Designing a minibinder against EthD

This site on the ethyl tert-butyl ether degradation protein EthD posed a mixed chemical problem. Its mostly helical surface combined a nonpolar patch with a group of glutamates and several arginines, so a binder had to cover hydrophobic side chains while accommodating charges of both signs.

Target sequence: MITRYALFEGKVKDGHTEAFRKAVIERILPKWKQFPHATDVRISFAESRDEGAPELSMILAINYPDLEAVEEALASPVRAEARAATEAVLAEFFEGRIHHHVMSASEFKL

Starting binder, 75 residues: SPSRRAELAARARDLLARAQRASSLEEAQSLFQQIHQALKAYRREKGGGEPDAQEREIKSIFWQAADIVERLQSQ

Backbone model:
């Protein structure tokens, strides 16, 4: 299993946390769900971090069966559509940048 | 065929060089999609099984091009 992470390093603008989270779910998530071959989408919003840790306001995790599936997803038109929806919401609510990490993953249910 | 596979690898290298010189996001995205098509065409020519050296090279080119597009999108 492969997970592609988007790490949203930066700050949600003061007083806008709930509006930001709502905008992510309502305006961006529908595009994130359209990535070819994606099997799961997890959106994580910041609650706390250790002193000195990078400030990550949001983490997106999308799971894929393998790396070839990620290649198809990144080369699809959905990539540009999802990025456009993302940039529109970020322009309103967020100051920072996005980092991507593609990682081998194993999942264990407790 | 070995000749067609070599042509696809050479094409991928040329496409990356052009993507590295791209002046716009649109140009870089178009070149990236062509690199992806070259990788898929290579896999069809080789058939299944473990990636060979040329396939690994084209995959590396794919990820380098993905990074170029990402940097341009982050402006």
């Amino acid at each position: 299993m492969i997970t592609r992470y988007a790490l949203f390093e930066g700050k949600v603008k003061d007083g806008h946390t709930e509006a930001f989270r709502k905008a992510v779910i309502e305006r961006i998530l529908p595009k994130w769900k359209q990535f070819p071959h994606a099997t799961d989408v997890r959106i994580s919003f910041a609650e706390s971090r250790d002193e000195g840790a990078p400030e990550l306001s949001m983490i997106l995790a999308i799971n894929y069966p393998d790396l070839e599936a990620v290649e198809e997803a990144l080369a699809s038109p959905v990539r540009a559509e999802a990025r456009a929806a993302t940039e529109a919401v970020l322009a309103e609510f967020f100051e920072g940048r996005i980092h991507h990490h593609v990682m081998s993953a194993s999942e264990f249910k407790l | 065929s070995p000749s067609r596979r070599a042509e696809l690898a050479a094409r991928a290298r040329d496409l990356l060089a052009r993507a590295q010189r791209a002046s716009s996001l649109e140009e870089a995205q178009s070149l990236f999609q062509q690199i992806h098509q070259a990788l898929k065409a290579y896999r069809r020519e080789k058939g299944g099984g473990e990636p060979d050296a040329q396939e690994r090279e084209i995959k590396s080119i794919f990820w380098q091009a993905a990074d170029i597009v990402e940097r341009l999108q982050s402006q």

Structures and binding changes alike were computed, not measured in the lab. Below, target residues are marked as such, and all others belong to the binder, which met the target through its second and third helices. Each trial was made from, and compared with, the best design so far.

Trial 1. Mutating phenylalanine 62 to arginine was predicted to destabilize the complex greatly. Phe62, in helix 3, had rested against target Glu71. Although arginine could in principle pair with that glutamate, the variant could not be placed reliably on the target, leaving its contacts unknown. Phe62 stayed.

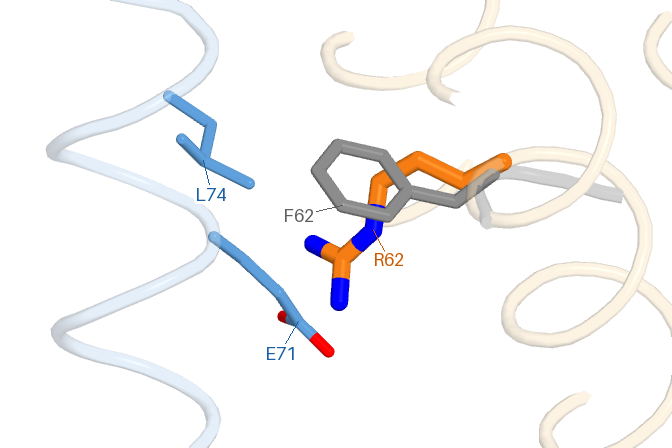
Phenylalanine 62 (gray) to arginine (orange), laid onto the earlier design's pose, with target Glu71 and Leu74 (blue). Only one of the repeated predictions is pictured each time, with dashes for its possible hydrogen bonds; the discussion ignores those that don't recur across predictions.

Trial 2. Glutamine 29 to tyrosine, in helix 2, left predicted stability about the same. Gln29 had only grazed target Ala80, whereas tyrosine hydrogen-bonded to the backbone of target Ser76. That bond may merely have replaced one to water, and the mutation was not kept.

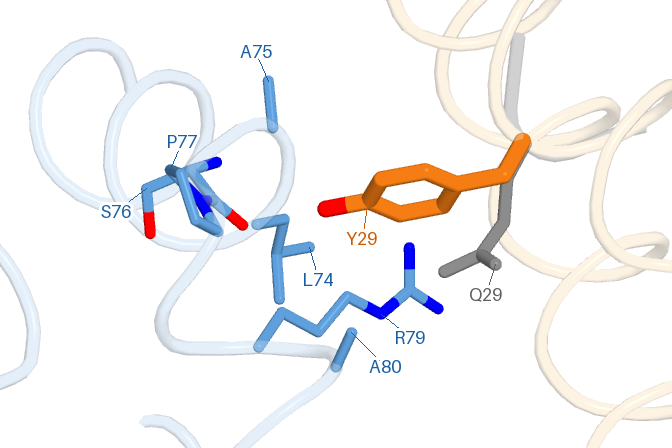
Glutamine 29 to tyrosine, with target Ala75, Ser76, Arg79 and Ala80.

Trial 3. Tryptophan 63 to methionine and glutamate 70 to tryptophan, both in helix 3, were together predicted to destabilize the complex. Trp63 had covered target Val70, Leu74 and Val102, of which methionine reached only Leu74. Trp70 lay against target Arg79, Arg83 and His100 but gave up glutamate's salt bridges to both arginines. Either loss could have been responsible, and both mutations were dropped.

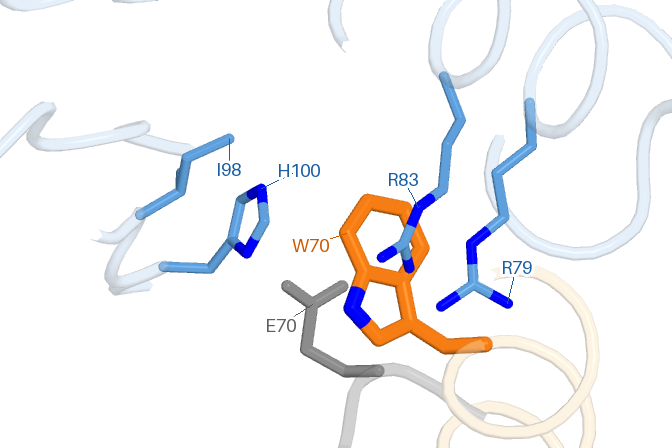
Glutamate 70 to tryptophan, with target Arg79, Arg83, Ile98 and His100.

Trial 4. Lysine 59 to methionine, in helix 3, was predicted to stabilize the complex. Lysine had brushed target Glu71, and methionine lightly touched target Leu67 as well. Elsewhere, Phe62 gained contact with target Leu74, and Glu70 settled against target His100. A nonpolar side chain may have suited the edge of the hydrophobic patch, though such light contacts explained little. Met59 was carried forward.

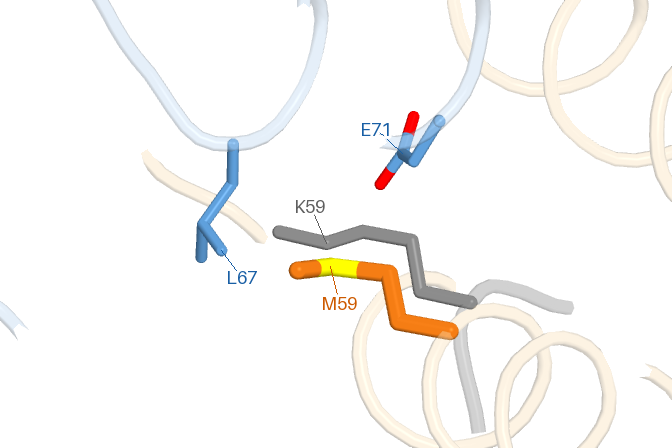
Lysine 59 to methionine, with target Leu67 and Glu71.

Trial 5. With Met59 in place, phenylalanine 62 to arginine was predicted to destabilize the complex severely. The ring had been touching target Glu71 and Leu74, and no trustworthy arrangement emerged without it. Its flat, nonpolar face was probably what mattered, and it was retained.

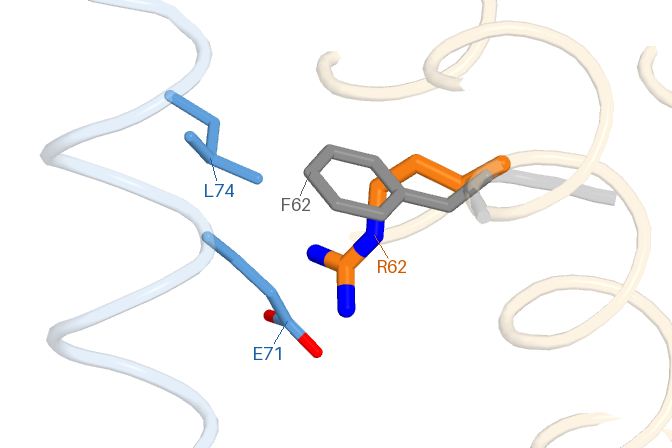
Phenylalanine 62 to arginine, laid onto the earlier design's pose, with target Glu71 and Leu74.

Trial 6. Glutamine 29 to phenylalanine with glutamine 73 to glutamate brought a large predicted stabilization. Phe29 sat against target Ala75. Glu73, in helix 3, kept glutamine's contact with target Arg83 and added salt bridges to target Arg79 and Arg83, while Trp63 reached target Leu67. Nonpolar burial and charge pairing may both have helped, and both mutations joined Met59.

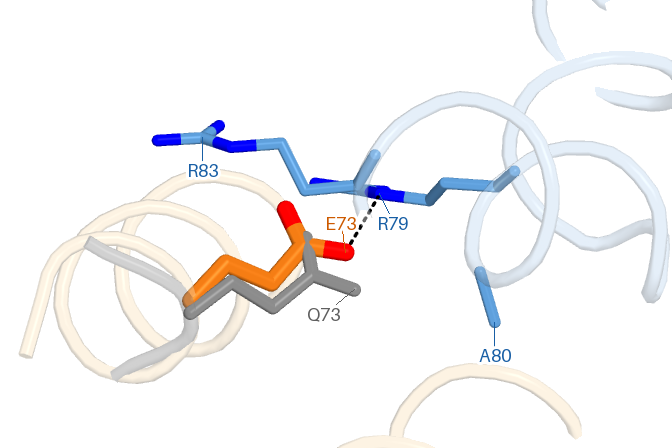
Glutamine 73 to glutamate, with target Arg79, Ala80 and Arg83.

Trial 7. Combining lysine 40 to arginine with phenylalanine 62 to arginine was predicted to destabilize the complex strongly. Arg40, in helix 2, preserved the salt bridge to target Glu72. Arg62 paired with target Glu68 and Glu71, but Arg43 lost its own bridge to the latter, suggesting that the two arginines competed. Neither mutation was kept.

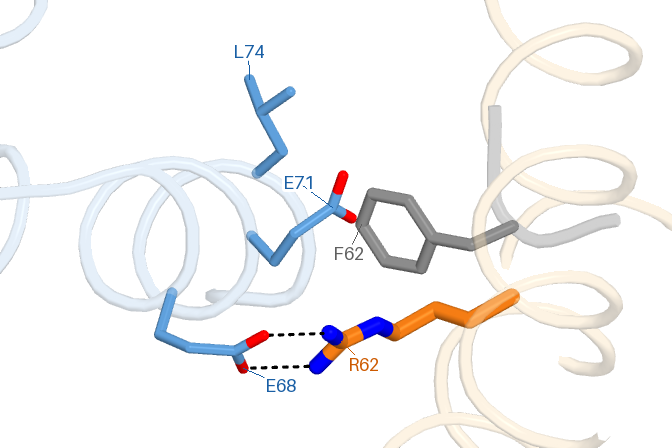
Phenylalanine 62 to arginine, with target Glu68, Glu71 and Leu74.

Trial 8. For glutamate 70 to tyrosine with glutamate 73 to glutamine, the prediction was a large destabilization. Tyr70 contacted target Ile98 and His100, and Gln73 still leaned on target Arg83, but the salt bridges from both positions were gone. Removing two negative charges beside the target's arginines probably outweighed the new packing. Both glutamates stayed.

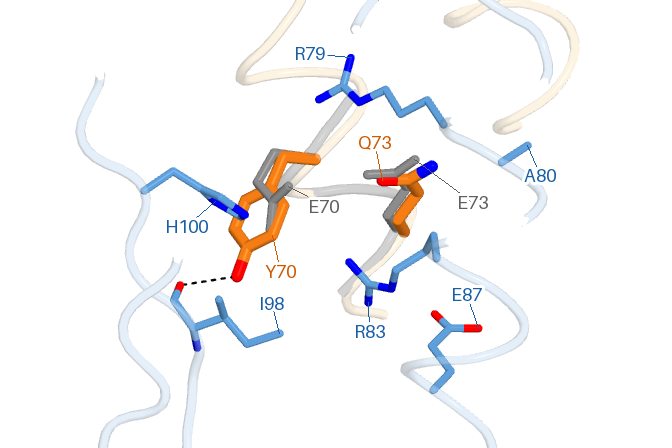
Glutamate 70 to tyrosine and glutamate 73 to glutamine, with target Arg79, Arg83, Ile98 and His100.

Trial 9. Alanine 66 to asparagine, in helix 3, was predicted to stabilize the complex. Alanine had hydrogen-bonded to target Arg79 through the backbone, whereas asparagine offered that residue a small polar side chain, a plausible source of the gain. The neighbors also rearranged: Glu70 and Glu73 lost their salt bridges to target Arg83, and Glu70 paired with target Arg4. Asn66 entered the best design so far.

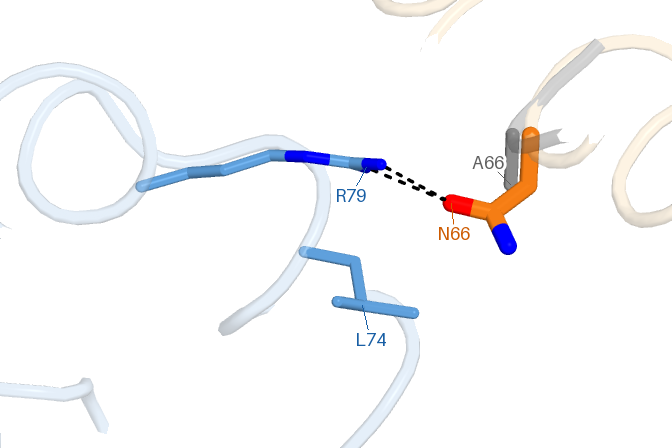
Alanine 66 to asparagine, with target Leu74 and Arg79.

Trial 10. Phenylalanine 62 to arginine plus valine 69 to isoleucine was predicted to destabilize the complex greatly. Ile69, in helix 3, touched target Arg79 as valine had. Arg62 again bridged to target Glu68 and Glu71, apparently at the expense of Arg43, and Trp63 lost target Leu67. The earlier single mutations made Arg62 the likelier cause, and the pair was discarded.

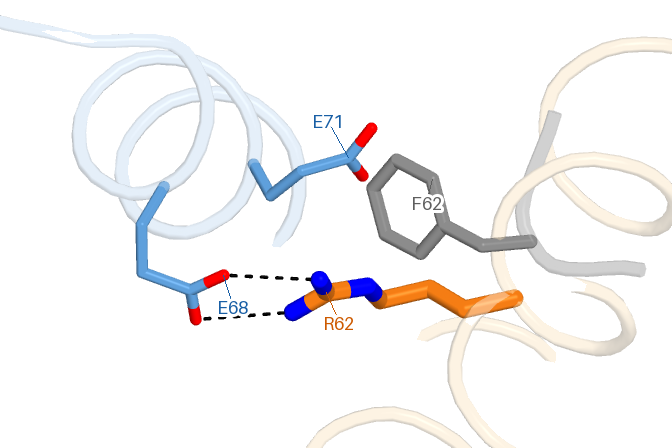
Phenylalanine 62 to arginine, with target Glu68 and Glu71.

Trial 11. Glutamine 64 to arginine and glutamate 70 to glutamine made little difference to predicted stability. Position 64, in helix 3, had no lasting target contact with either side chain. Gln70 stayed against target His100 and replaced the salt bridge to target Arg4 with a hydrogen bond, so a neutral polar group seemed adequate. Neither was adopted.

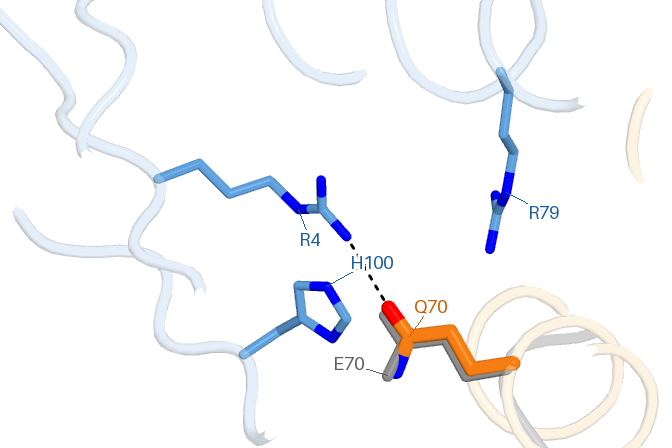
Glutamate 70 to glutamine, with target Arg4, Arg79 and His100.

Trial 12. Together, phenylalanine 29 to leucine and asparagine 66 to arginine were predicted to destabilize the complex sharply. Phe29 had covered target Ala75 and Arg79, while leucine scarcely reached the latter. Arg66 gave up the hydrogen bond to target Arg79 and put a positive charge near target Arg4, which lost its bridge to Glu70. Poorer packing and repulsion may both have contributed, and the pair was rejected.

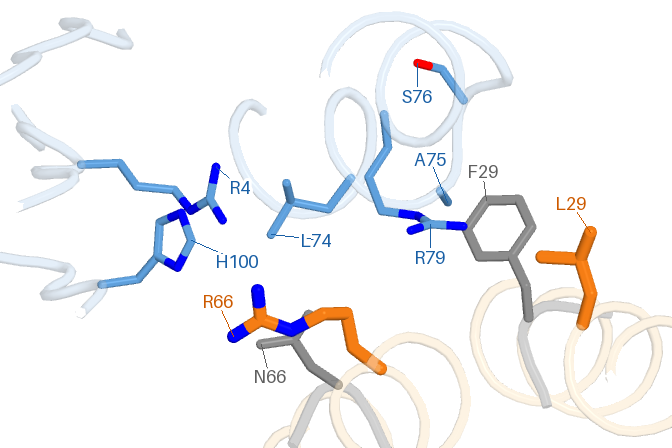
Phenylalanine 29 to leucine and asparagine 66 to arginine, with target Arg4, Ala75 and Arg79.

Trial 13. Changing lysine 40 to serine left the complex about as stable in the prediction. Lysine had formed a salt bridge with target Glu72, and serine made no persistent contact. The bridge apparently added little, as is common for charge pairs exposed to water. Lys40 remained.

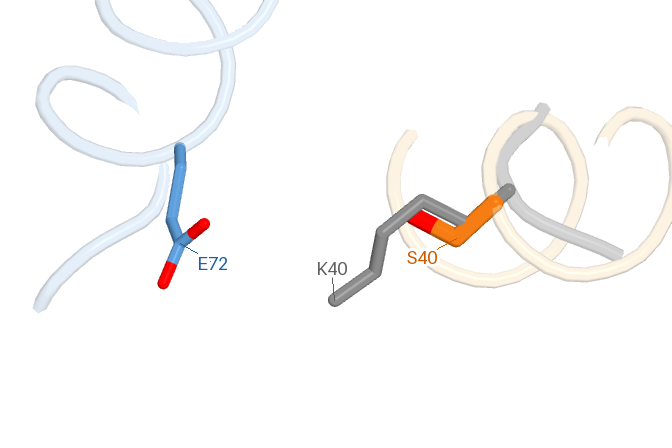
Lysine 40 to serine, with target Glu72.

Trial 14. Glutamine 33 to asparagine and histidine 36 to asparagine, both in helix 2, were predicted to destabilize the complex. Asn33 kept the hydrogen bond to the backbone of target Ala75. His36 had spanned target Glu71, Glu72 and Ala75, but Asn36 touched only the alanine. Losing the ring was the more evident cost, although it was not tested alone. Both mutations were dropped.

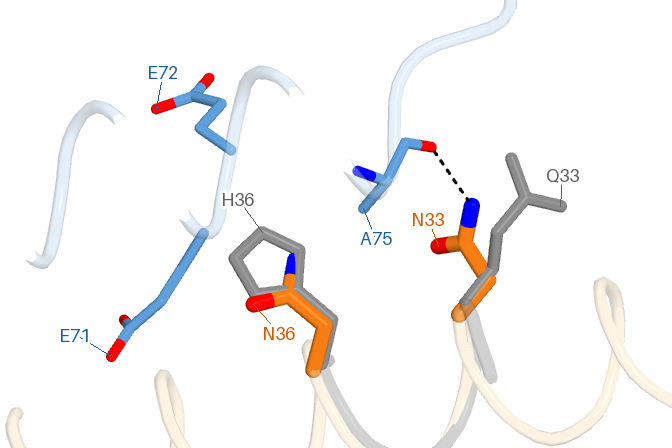
Histidine 36 to asparagine and glutamine 33 to asparagine, with target Glu71, Glu72 and Ala75.

Trial 15. Arginine 43 to lysine, in helix 2, had little predicted effect on stability. Arginine had lain against target Glu68 and paired with target Glu71, while lysine formed salt bridges with both. Either positive side chain seemed to serve, and Arg43 stayed.

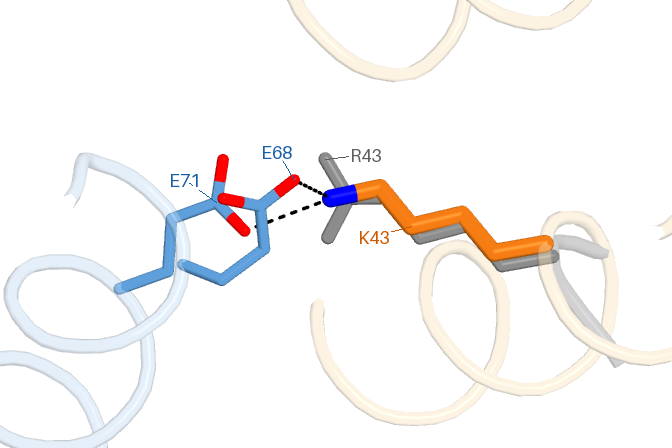
Arginine 43 to lysine, with target Glu68 and Glu71.

Trial 16. With glutamate 73 to glutamine, predicted stability was essentially unchanged. Gln73 lost the salt bridge to target Arg79 but hydrogen-bonded to target Arg83. Glu70 then bridged to both arginines, probably compensating in a way that Tyr70 could not in trial 8. The mutation was not kept.

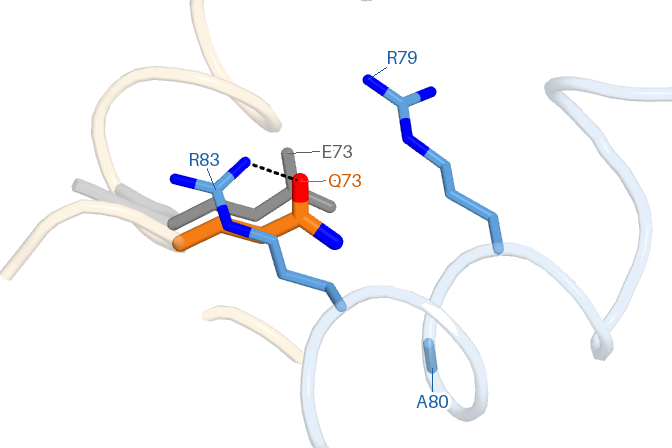
Glutamate 73 to glutamine, with target Arg79, Ala80 and Arg83.

The best design overall came from trial 9 and carried glutamine 29 to phenylalanine, lysine 59 to methionine, alanine 66 to asparagine and glutamine 73 to glutamate. It was predicted to form a far more stable complex than the starting binder, with a confidently modelled interface.

Final sequence: SPSRRAELAARARDLLARAQRASSLEEAFSLFQQIHQALKAYRREKGGGEPDAQEREIMSIFWQANDIVERLESQ

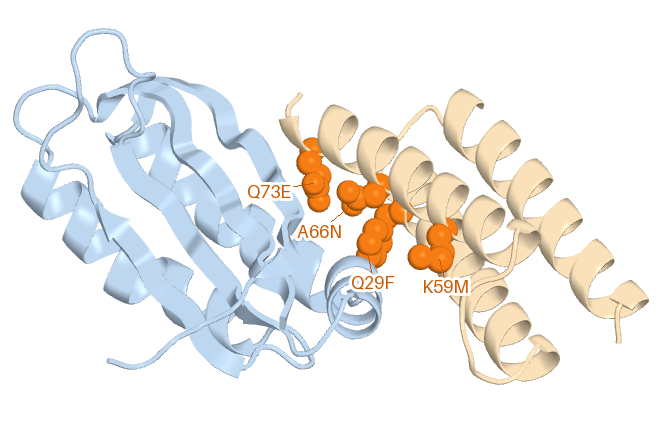
The whole final complex, with the target pale blue, the binder pale orange and side chains that differ from the start as orange spheres.

The predictions favored an aromatic face over the target's stretch from Leu67 to Ala75, made of Phe29, Phe32, His36, Phe62 and Trp63, with methionine rather than lysine at neighboring position 59. Among the rings, the evidence was firmest for Phe62, since Phe32 was never varied and the others were added or removed only in paired mutations.

Beside the target's arginines, the predictions favored a small hydrogen-bonding side chain at 66 and glutamates at 70 and 73, either of which could become glutamine when the other remained and Asn66 was present. Facing the target's glutamates, arginine and lysine both served at 43, and the charge at 40 was dispensable. The clearest thing to avoid was arginine at 62, even when it formed salt bridges. Paired mutations also argued against arginine at 66, bulky aromatics at 70, and smaller replacements for the rings at 29, 36 and 63.